# Side-chain preferences at a nanobody–toxin interface

The target is a toxin from Candidatus Shapirobacteria, or possibly one domain of it. The binding site spans largely hydrophobic strands, an adjoining loop and a lysine-rich helical region. All structures and binding outcomes described here are computed, not measured.

Target sequence: MKFEPLNFQWDEGNQNKNWQKHQVSKTESEEIFFDNYKIVINDFLHSDKEKRWILFGKTKQKRILYTVFTIRKKIIRIISARDANKKEKKLYEKKARNSKIQK

Starting nanobody: QVQLQESGGGLVQAGGSLRLSCTTSGRTDDPYILSWFRQAPGEEREFVGAIDTLYGRTDYADSVKGRFTISRDNAKNTFYLQMNSLKTEDTAVYYCAAKDMTIRVGEPPPRYWGQGTQVTVSS

Predicted starting complex, target first:
Amino acid sequence: MKFEPLNFQWDEGNQNKNWQKHQVSKTESEEIFFDNYKIVINDFLHSDKEKRWILFGKTKQKRILYTVFTIRKKIIRIISARDANKKEKKLYEKKARNSKIQK
Amino acid sequence: QVQLQESGGGLVQAGGSLRLSCTTSGRTDDPYILSWFRQAPGEEREFVGAIDTLYGRTDYADSVKGRFTISRDNAKNTFYLQMNSLKTEDTAVYYCAAKDMTIRVGEPPPRYWGQGTQVTVSS
């Protein structure tokens, strides 16, 4: 999956809800897409109707986020964003460590 | 390199129950989609159901909803297909499969397959 160049869609349906629910700003939720150690995961088991993905990434201030997003016409729509839980942080940290070792 | 081995297949009467097991090895700590498929003679392989290892979410083919259930035992690296209210049309070779949920640039995740176990439902 390629994210370059990255364009994000914000509208009334998504622009404020992640701040209201989880204190994740638009800027923070966009930053994690540029994290070189981000992990992208399929958010579906067996469905052709609508693809969603999960991204685990770190903000510039070292906050690890869980984000659900879709891509429509090469534009990213962030559906939800929150702090990663303990299990998700461990997954991110292990994958980030393994990437550094492989260099 | 994920290796999978099915067990628990056999002959069962219609209306009966059977539990299949799939033991996995070689999986990394990555989250995986663990799936069951089946193939009757002369038919294409068909999706039966799946479970993910990150959140435990499940999905099932319409033909088996309410009759089949997938569960996991992480301590044994094993997942199961509990088949209830079996019908003769459930007769098939059942395969378990695993696919890494993590997406990497330039490396689409492969799906790994077991060798299959025969389930025969007699009337």
């Amino acid at each position: 999956m390629k994210f370059e160049p990255l364009n994000f869609q914000w509208d009334e349906g998504n622009q404020n809800k992640n701040w209201q629910k989880h204190q994740v700003s638009k800027t923070e939720s966009e930053e994690i897409f540029f994290d070189n150690y981000k992990i992208v995961i399929n958010d579906f088991l067996h469905s052709d109707k609508e693809k969603r993905w999960i991204l685990f990434g770190k903000t510039k201030q070292k906050r690890i986020l869980y984000t659900v997003f879709t891509i429509r016409k090469k534009i990213i729509r962030i559906i939800s964003a929150r702090d990663a839980n303990k299990k998700e942080k461990k997954l991110y940290e292990k994958k980030a460590r393994n990437s550094k070792i492989q260099k | 390199q994920v290796q999978l081995q099915e067990s628990g297949g056999g002959l069962v009467q219609a209306g009966g129950s059977l539990r299949l097991s799939c033991t996995t090895s070689g999986r990394t700590d990555d989250p995986y989609i663990l799936s069951w498929f089946r193939q009757a003679p002369g038919e294409e392989r068909e999706f039966v159901g799946a479970i993910d290892t990150l959140y435990g979410r499940t999905d099932y083919a319409d033909s088996v909803k309410g009759r089949f259930t997938i569960s996991r035992d992480n301590a044994k690296n094993t997942f199961y297909l509990q088949m209830n209210s079996l019908k003769t049309e459930d007769t098939a070779v059942y395969y378990c499969a695993a696919k890494d949920m993590t997406i990497r640039v330039g490396e689409p995740p492969p799906r790994y397959w077991g060798q299959g176990t025969q389930v025969t439902v007699s009337s």

Numbering is sequential along each chain rather than by an antibody scheme. Target residues are identified as such, and all others belong to the binder, whose binding loops are CDR1, CDR2 and CDR3. Each mutant is made from, and compared with, the best design so far, called the template.

## CDR1 and CDR2 around the target loop

Asp52→Leu replaces a CDR2 aspartate that has no stable contact with the target. Bearing this substitution, the binder is predicted to bind far less strongly. No reliable pose emerges, so contacts cannot explain the loss, although the small polar residue may support the shape of CDR2.

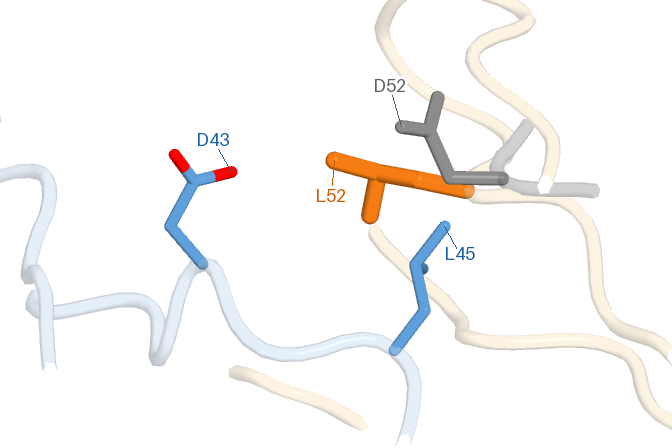
Asp52→Leu, with the old side chain in gray, the new one in orange, and target Asp43 and Leu45 in blue. In every panel, a dashed line is a polar contact in that particular model; the description keeps to bonds found in a majority of the models.

Ile33→Val shortens a CDR1 side chain that only grazes target Phe44. With valine, the binder is expected to bind much as before, and the template is kept. The same marginal contact persists, suggesting that the missing methyl group contributes little here.

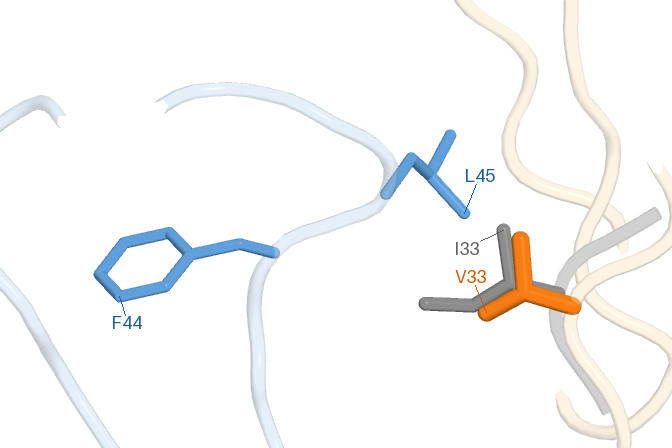
Ile33→Val beside target Phe44 and Leu45.

Asp52→Ser + Tyr55→His changes the same aspartate along with a tyrosine that lies against target Tyr66 and Glu88, hydrogen-bonding to the latter. The pair seems neutral for predicted binding and is not adopted. His55 instead hydrogen-bonds to target Asp43, while Arg57 and Asp59 gain polar contacts along the target loop, which may offset the lost tyrosine. Serine appears tolerable at position 52, at least in this combination.

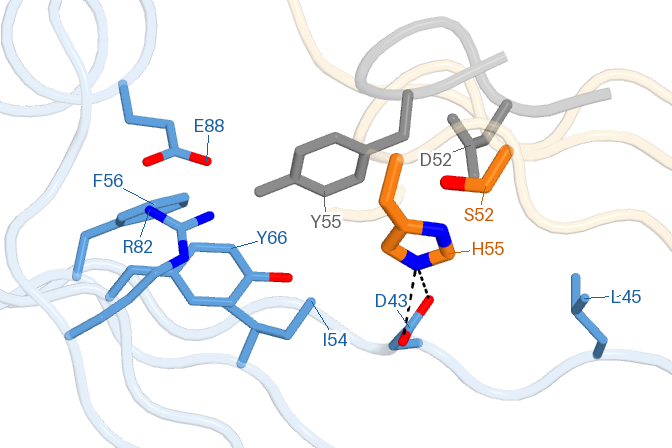
Asp52→Ser + Tyr55→His among target residues including Asp43, Tyr66 and Glu88.

## The strand edge and the polar rim

Ile103→Val + Pro108→Lys alters CDR3. Ile103 touches target Met1, Val40, Asn42 and Trp53 and shares a backbone hydrogen bond with that valine, whereas Pro108 makes no lasting contact. Predicted affinity is essentially unaltered, and the template stands. Val103 only brushes target Val40, Lys108 finds no steady partner, and Met101 loses its backbone bond to target Asn42. A new salt bridge from Asp30 to target Lys94 may compensate in part.

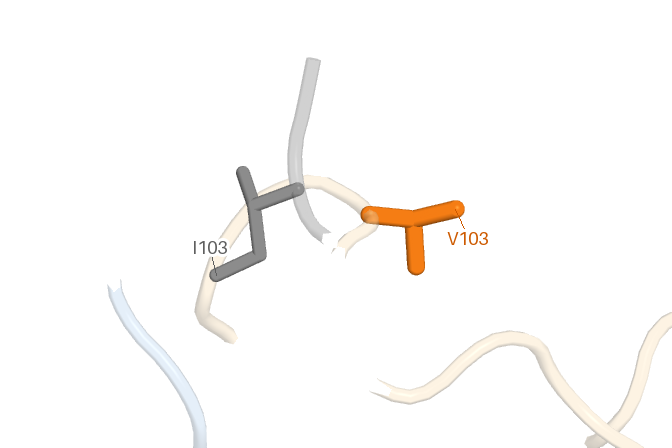
Ile103→Val, with the old binder superimposed on the new pose and no target residue near enough to draw.

Asp30→Ser removes a CDR1 charge that pairs with target Lys95. The expectation is that binding stays about the same, so the aspartate remains. Serine hydrogen-bonds to the same lysine, and at a presumably solvated rim this may serve as well as a salt bridge.

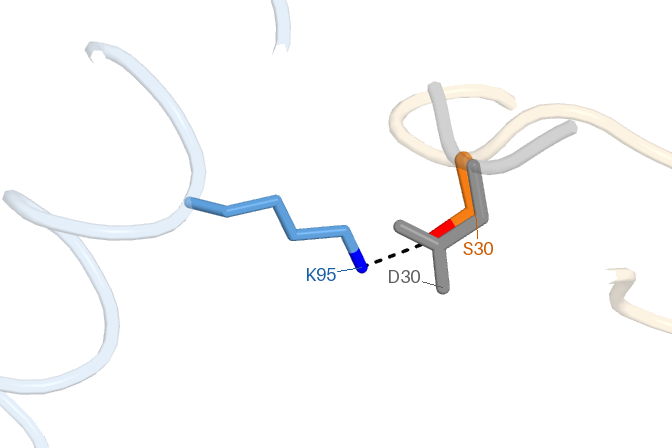
Asp30→Ser beside target Lys95.

Asp59→Asn + Ile103→Ser changes a residue resting on target Leu45 and the isoleucine paired with target Val40. The prediction flags a loss of affinity, and neither mutation is kept. Asn59 retains its contact and adds a hydrogen bond to that leucine's backbone, but Ser103 scarcely reaches the target. Lost hydrophobic surface is a plausible cause, yet the valine mutant shed similar contacts without penalty, and Asn59 may share responsibility.

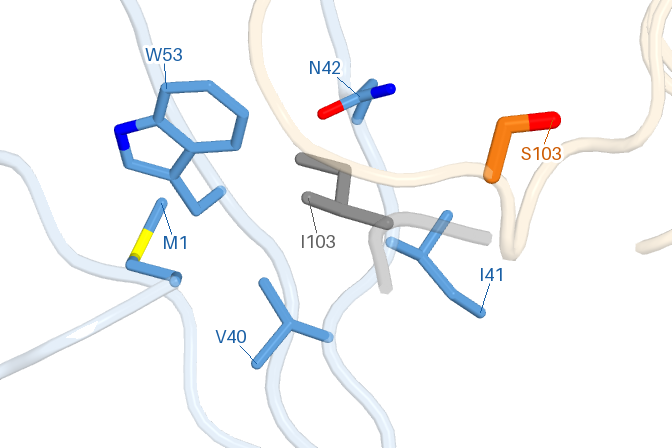
Ile103→Ser with target Met1, Val40, Ile41, Asn42 and Trp53.

## CDR2 and the face of the strands

Asp52→Ile puts a β-branched side chain in place of the aspartate, which has no steady target partner. Bearing it, the binder is computed to bind far less strongly, and the template is retained. As with leucine, the pose is uncertain. Together with the tolerated serine, this suggests that the position needs a small polar residue.

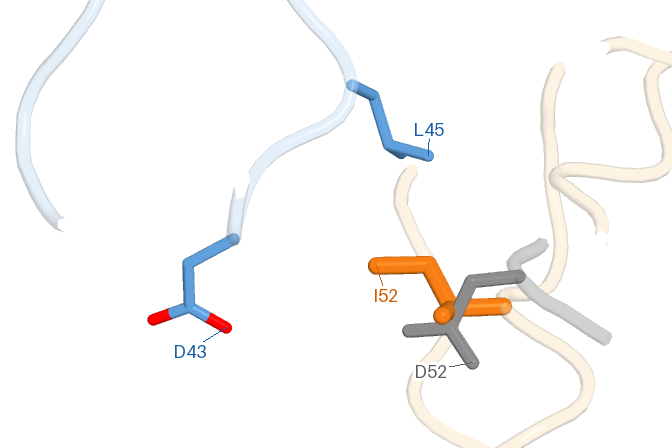
Asp52→Ile near target Asp43 and Leu45.

Tyr55→Trp enlarges the ring that meets target Tyr66 and Glu88. With tryptophan, the binder is predicted to bind more tightly, and this mutant becomes the template. Trp55 preserves the hydrogen bond to target Glu88 and covers target Ile54 and Phe56 as well as Tyr66. The indole probably buries more hydrophobic surface while still supplying a hydrogen-bond donor.

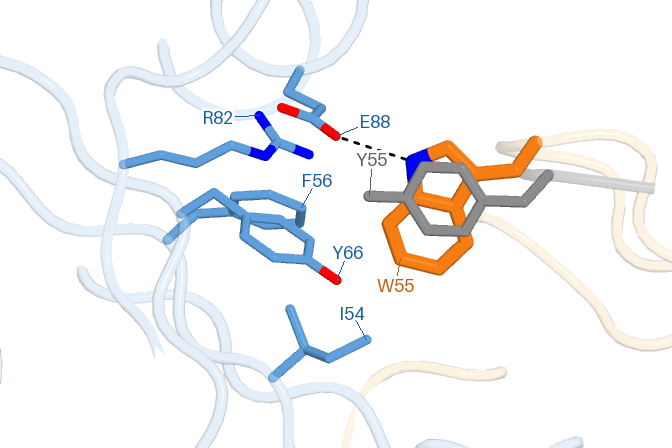
Tyr55→Trp with target Ile54, Phe56, Tyr66, Arg82 and Glu88.

## CDR3 and its neighbours along the strand

Thr102→Ile changes the residue lying against target Ile39. Predicted affinity is improved, and Ile102 joins Trp55 in the template. Its partner is the same, but a wholly aliphatic side chain probably suits that isoleucine better than one bearing a hydroxyl. Asp29 also gains a salt bridge to target Lys95.

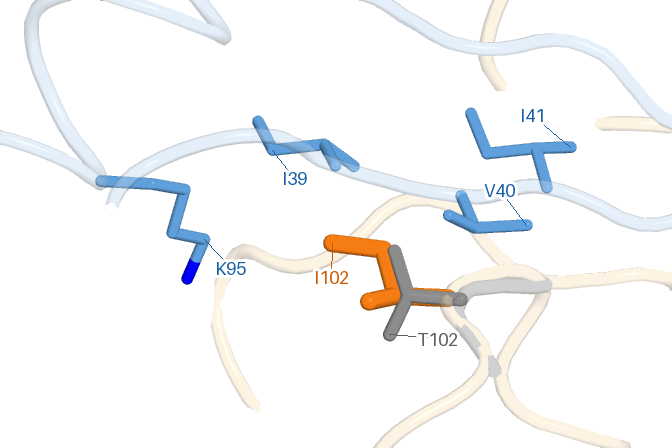
Thr102→Ile with target Ile39, Val40, Ile41 and Lys95.

Asp30→Asn + Met101→Asp alters the salt-bridge partner of target Lys95 and a methionine resting on target Ile41. The expectation is that binding weakens greatly, and the mutant is set aside. The pose shifts: Asp101 pairs with target Lys95, Asn30 hydrogen-bonds to target Lys94, and Leu54 loses its backbone hydrogen bond to target Lys87. Since position 30 tolerated neutral serine, the likelier cause is a charge placed against the hydrophobic strand.

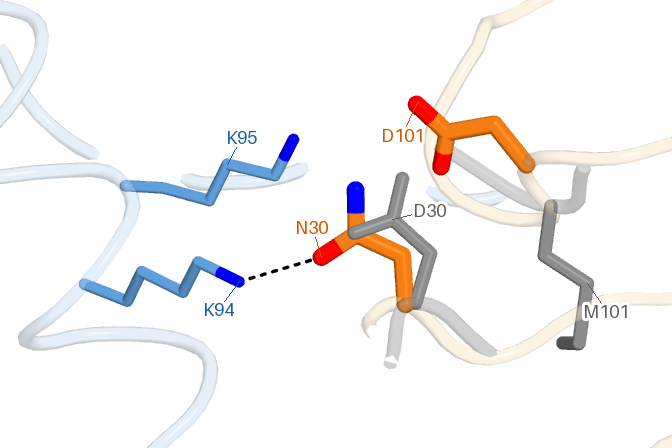
Asp30→Asn + Met101→Asp near target Lys94 and Lys95, with the old binder superimposed on the new pose.

Leu54→Phe + Ile103→Val changes a leucine touching target Phe56, Lys87 and Leu91, and an isoleucine now touching target Met1, Val40 and Asn42. The prediction flags a gain in affinity, and both mutations enter the template. Phe54 keeps the leucine's partners and adds target Glu88, while Val103 holds the backbone bond and contacts target Met1, Val40 and Ile41. Trp55 also reaches target Ile41, although Asp29 loses some contact with the helical lysines. Better filling by the ring is a plausible explanation, given that Val103 earlier belonged to a neutral pair, but neither mutation is tested alone.

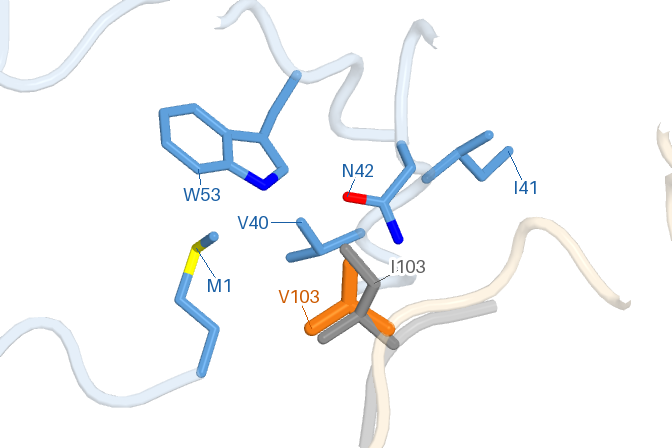
Ile103→Val with target Met1, Val40, Ile41, Asn42 and Trp53.

Ile33→Tyr + Met101→His replaces two residues that now flank target Phe44. Ile33 also touches target Leu45, while Met101 touches target Ile41 and bonds through its backbone to target Asn42. Bearing these substitutions, the binder is predicted to bind far less strongly, and the template stands. Tyr33 adds hydrogen bonds to the target backbone and His101 keeps the strand pairing, but His101 and Lys99 lack contact with target Phe44, and Phe54 leaves target Phe56. The two rings may crowd the site, though the contacts hardly account for so large a loss.

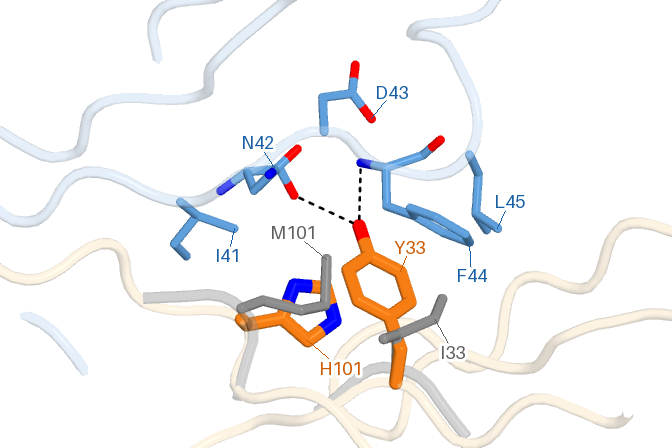
Ile33→Tyr + Met101→His along the target segment from Ile41 to Leu45.

## CDR2 between strands and helix

Phe54→Leu + Val105→Ile removes the ring lying against target Phe56, Lys87, Glu88 and Leu91, and lengthens a valine that just reaches target Met1. With this pair, the binder is expected to bind less tightly, so neither is adopted. Ile105 settles against target Met1, but Leu54 misses target Glu88 and Trp55 loses target Ile41. This is consistent with the phenylalanine helping to seat its neighbour.

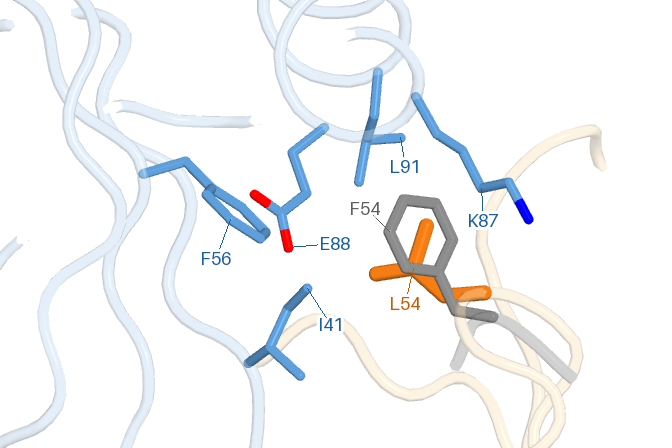
Phe54→Leu with target Ile41, Phe56, Lys87, Glu88 and Leu91.

Ile33→Val + Trp55→Tyr shrinks the residue on target Phe44 and Leu45 and the ring spanning target Ile41, Ile54, Phe56 and Tyr66. The combination seems to hurt predicted binding and is dropped. Tyr55 hydrogen-bonds to target Glu88 but gives up the hydrophobic patch, and Val33 retains only target Phe44. The earlier single mutants point to position 55 as the main cause, though Ile33 is more engaged in this template.

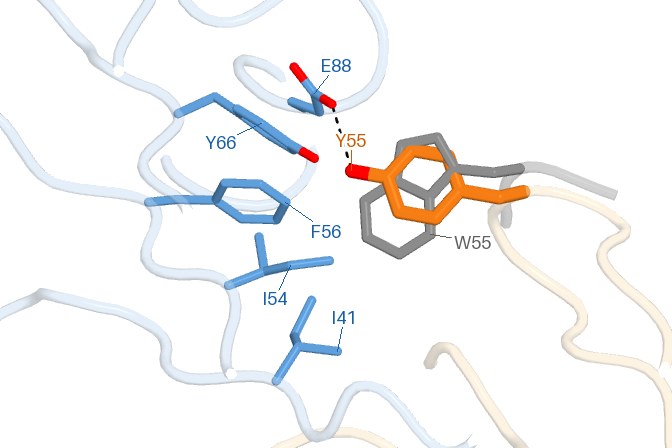
Trp55→Tyr with target Ile41, Ile54, Phe56, Tyr66 and Glu88.

Phe54→Leu + Ile102→Leu changes the ring between strand and helix together with the partner of target Ile39. Predicted affinity is compromised, and the template is unchanged. Leu102 moves onto target Ile41, which Trp55 no longer touches, and Leu54 again misses target Glu88. A second loss involving Leu54 strengthens the case for phenylalanine, although altered branching at position 102 may contribute.

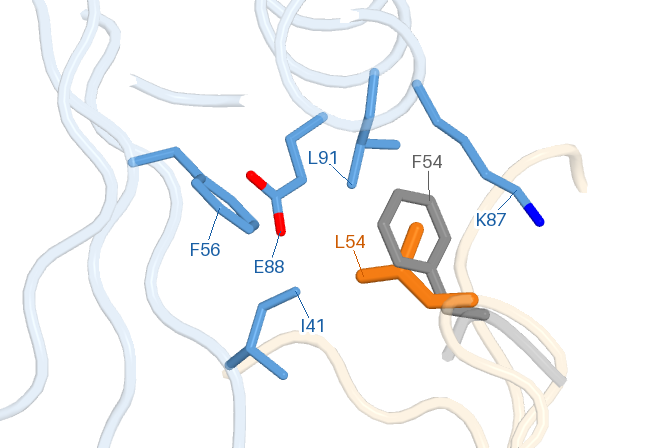
Phe54→Leu among target residues including Phe56, Glu88 and Leu91.

## Where the strand meets the loop

Arg57→Tyr replaces a CDR2 residue lying against target His46. The expectation is that binding is roughly unchanged, and arginine stays. Tyrosine meets the same histidine, suggesting that the positive charge is dispensable, while Phe54 loses contact with target Phe56 at no evident net cost.

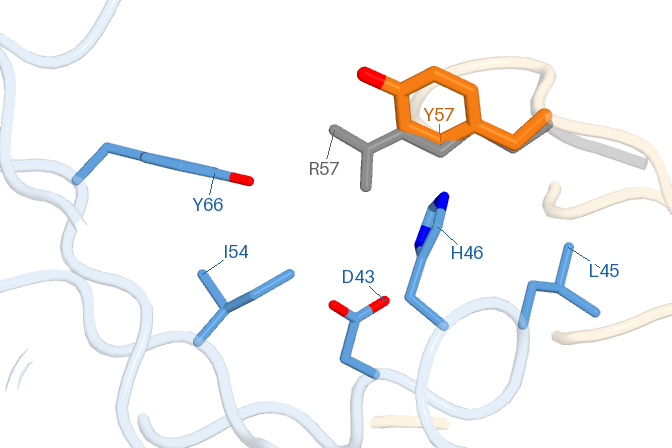
Arg57→Tyr among target residues including Asp43, Leu45 and His46.

Met101→Trp enlarges the residue that touches target Ile41 and Phe44 and pairs with the backbone of target Asn42. The prediction flags a loss of affinity, so methionine is kept. Trp101 contacts target Ile41 and Leu91 but forfeits target Phe44 and the backbone hydrogen bonds. A bulky, rigid ring probably cannot fit without disturbing the strand pairing.

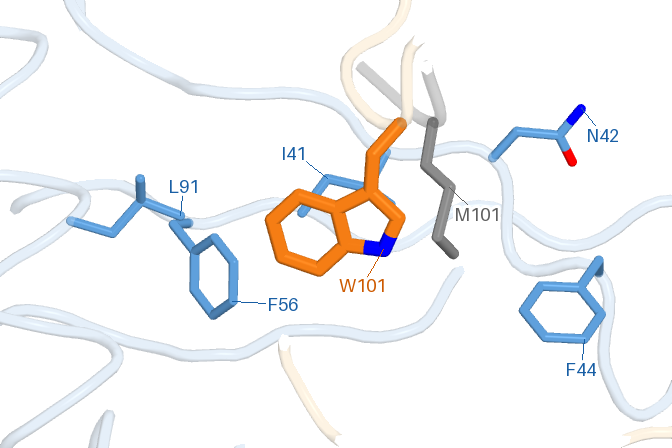
Met101→Trp with target Ile41, Asn42, Phe44, Phe56 and Leu91.

Ala50→Tyr enlarges a CDR2 residue in glancing contact with target Leu45. Bearing this substitution, the binder is modelled to bind less strongly, and alanine remains. Tyr50 lies against target Phe44 and hydrogen-bonds to its backbone, but Ile33 loses target Leu45 and Arg57 loses target His46. The added bulk may push the loop away from its existing partners.

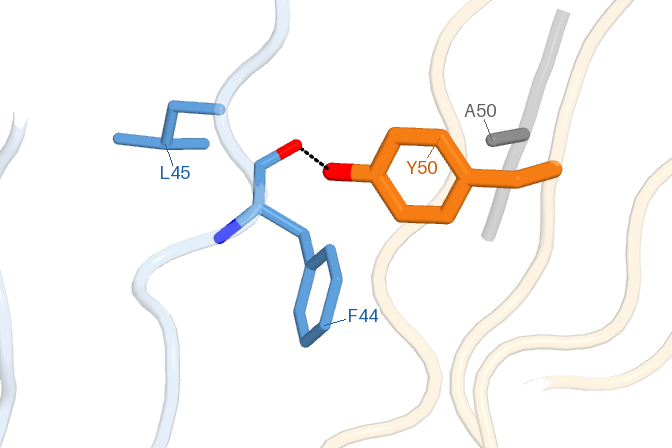
Ala50→Tyr beside target Phe44 and Leu45.

## The interface as a whole

The best design carries Leu54→Phe + Tyr55→Trp + Thr102→Ile + Ile103→Val. It is predicted to bind far better than the starting nanobody, with a confidently modelled interface.

Final sequence: QVQLQESGGGLVQAGGSLRLSCTTSGRTDDPYILSWFRQAPGEEREFVGAIDTFWGRTDYADSVKGRFTISRDNAKNTFYLQMNSLKTEDTAVYYCAAKDMIVRVGEPPPRYWGQGTQVTVSS

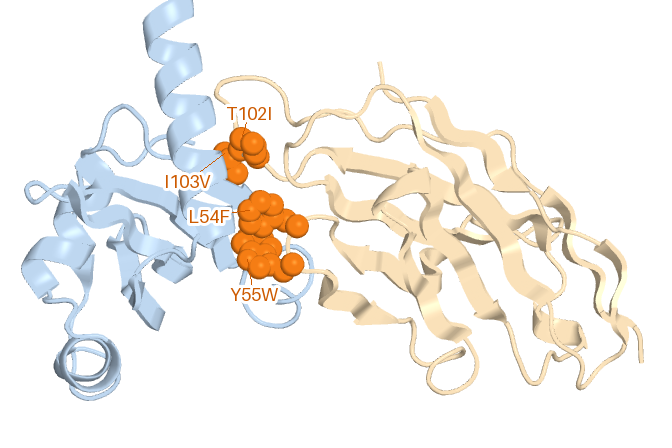
The final complex, with the target in pale blue, the binder in pale orange and the mutated side chains as orange spheres.

The predictions favor aromatic residues in CDR2: phenylalanine at 54, bridging target Phe56 and the helix, and tryptophan at 55, covering the hydrophobic strands while hydrogen-bonding to target Glu88. In CDR3 they favor flexible methionine at 101, isoleucine at 102 and valine or isoleucine at 103, with the backbone paired to target Val40 and Asn42. Ile33 rests on target Phe44 and Leu45, and Asp29 and Asp30 meet the helical lysines, although positions 30 and 57 each tolerate an uncharged replacement.

They disfavor large aliphatic residues at 52, bulk at 50 and tryptophan at 101. Evidence from paired mutations also argues against aspartate or histidine at 101, tyrosine at 33 and serine at 103. Across this site, the predictions reward hydrophobic packing that preserves the backbone pairing more than extra hydrogen bonds gained at the expense of neighbouring contacts.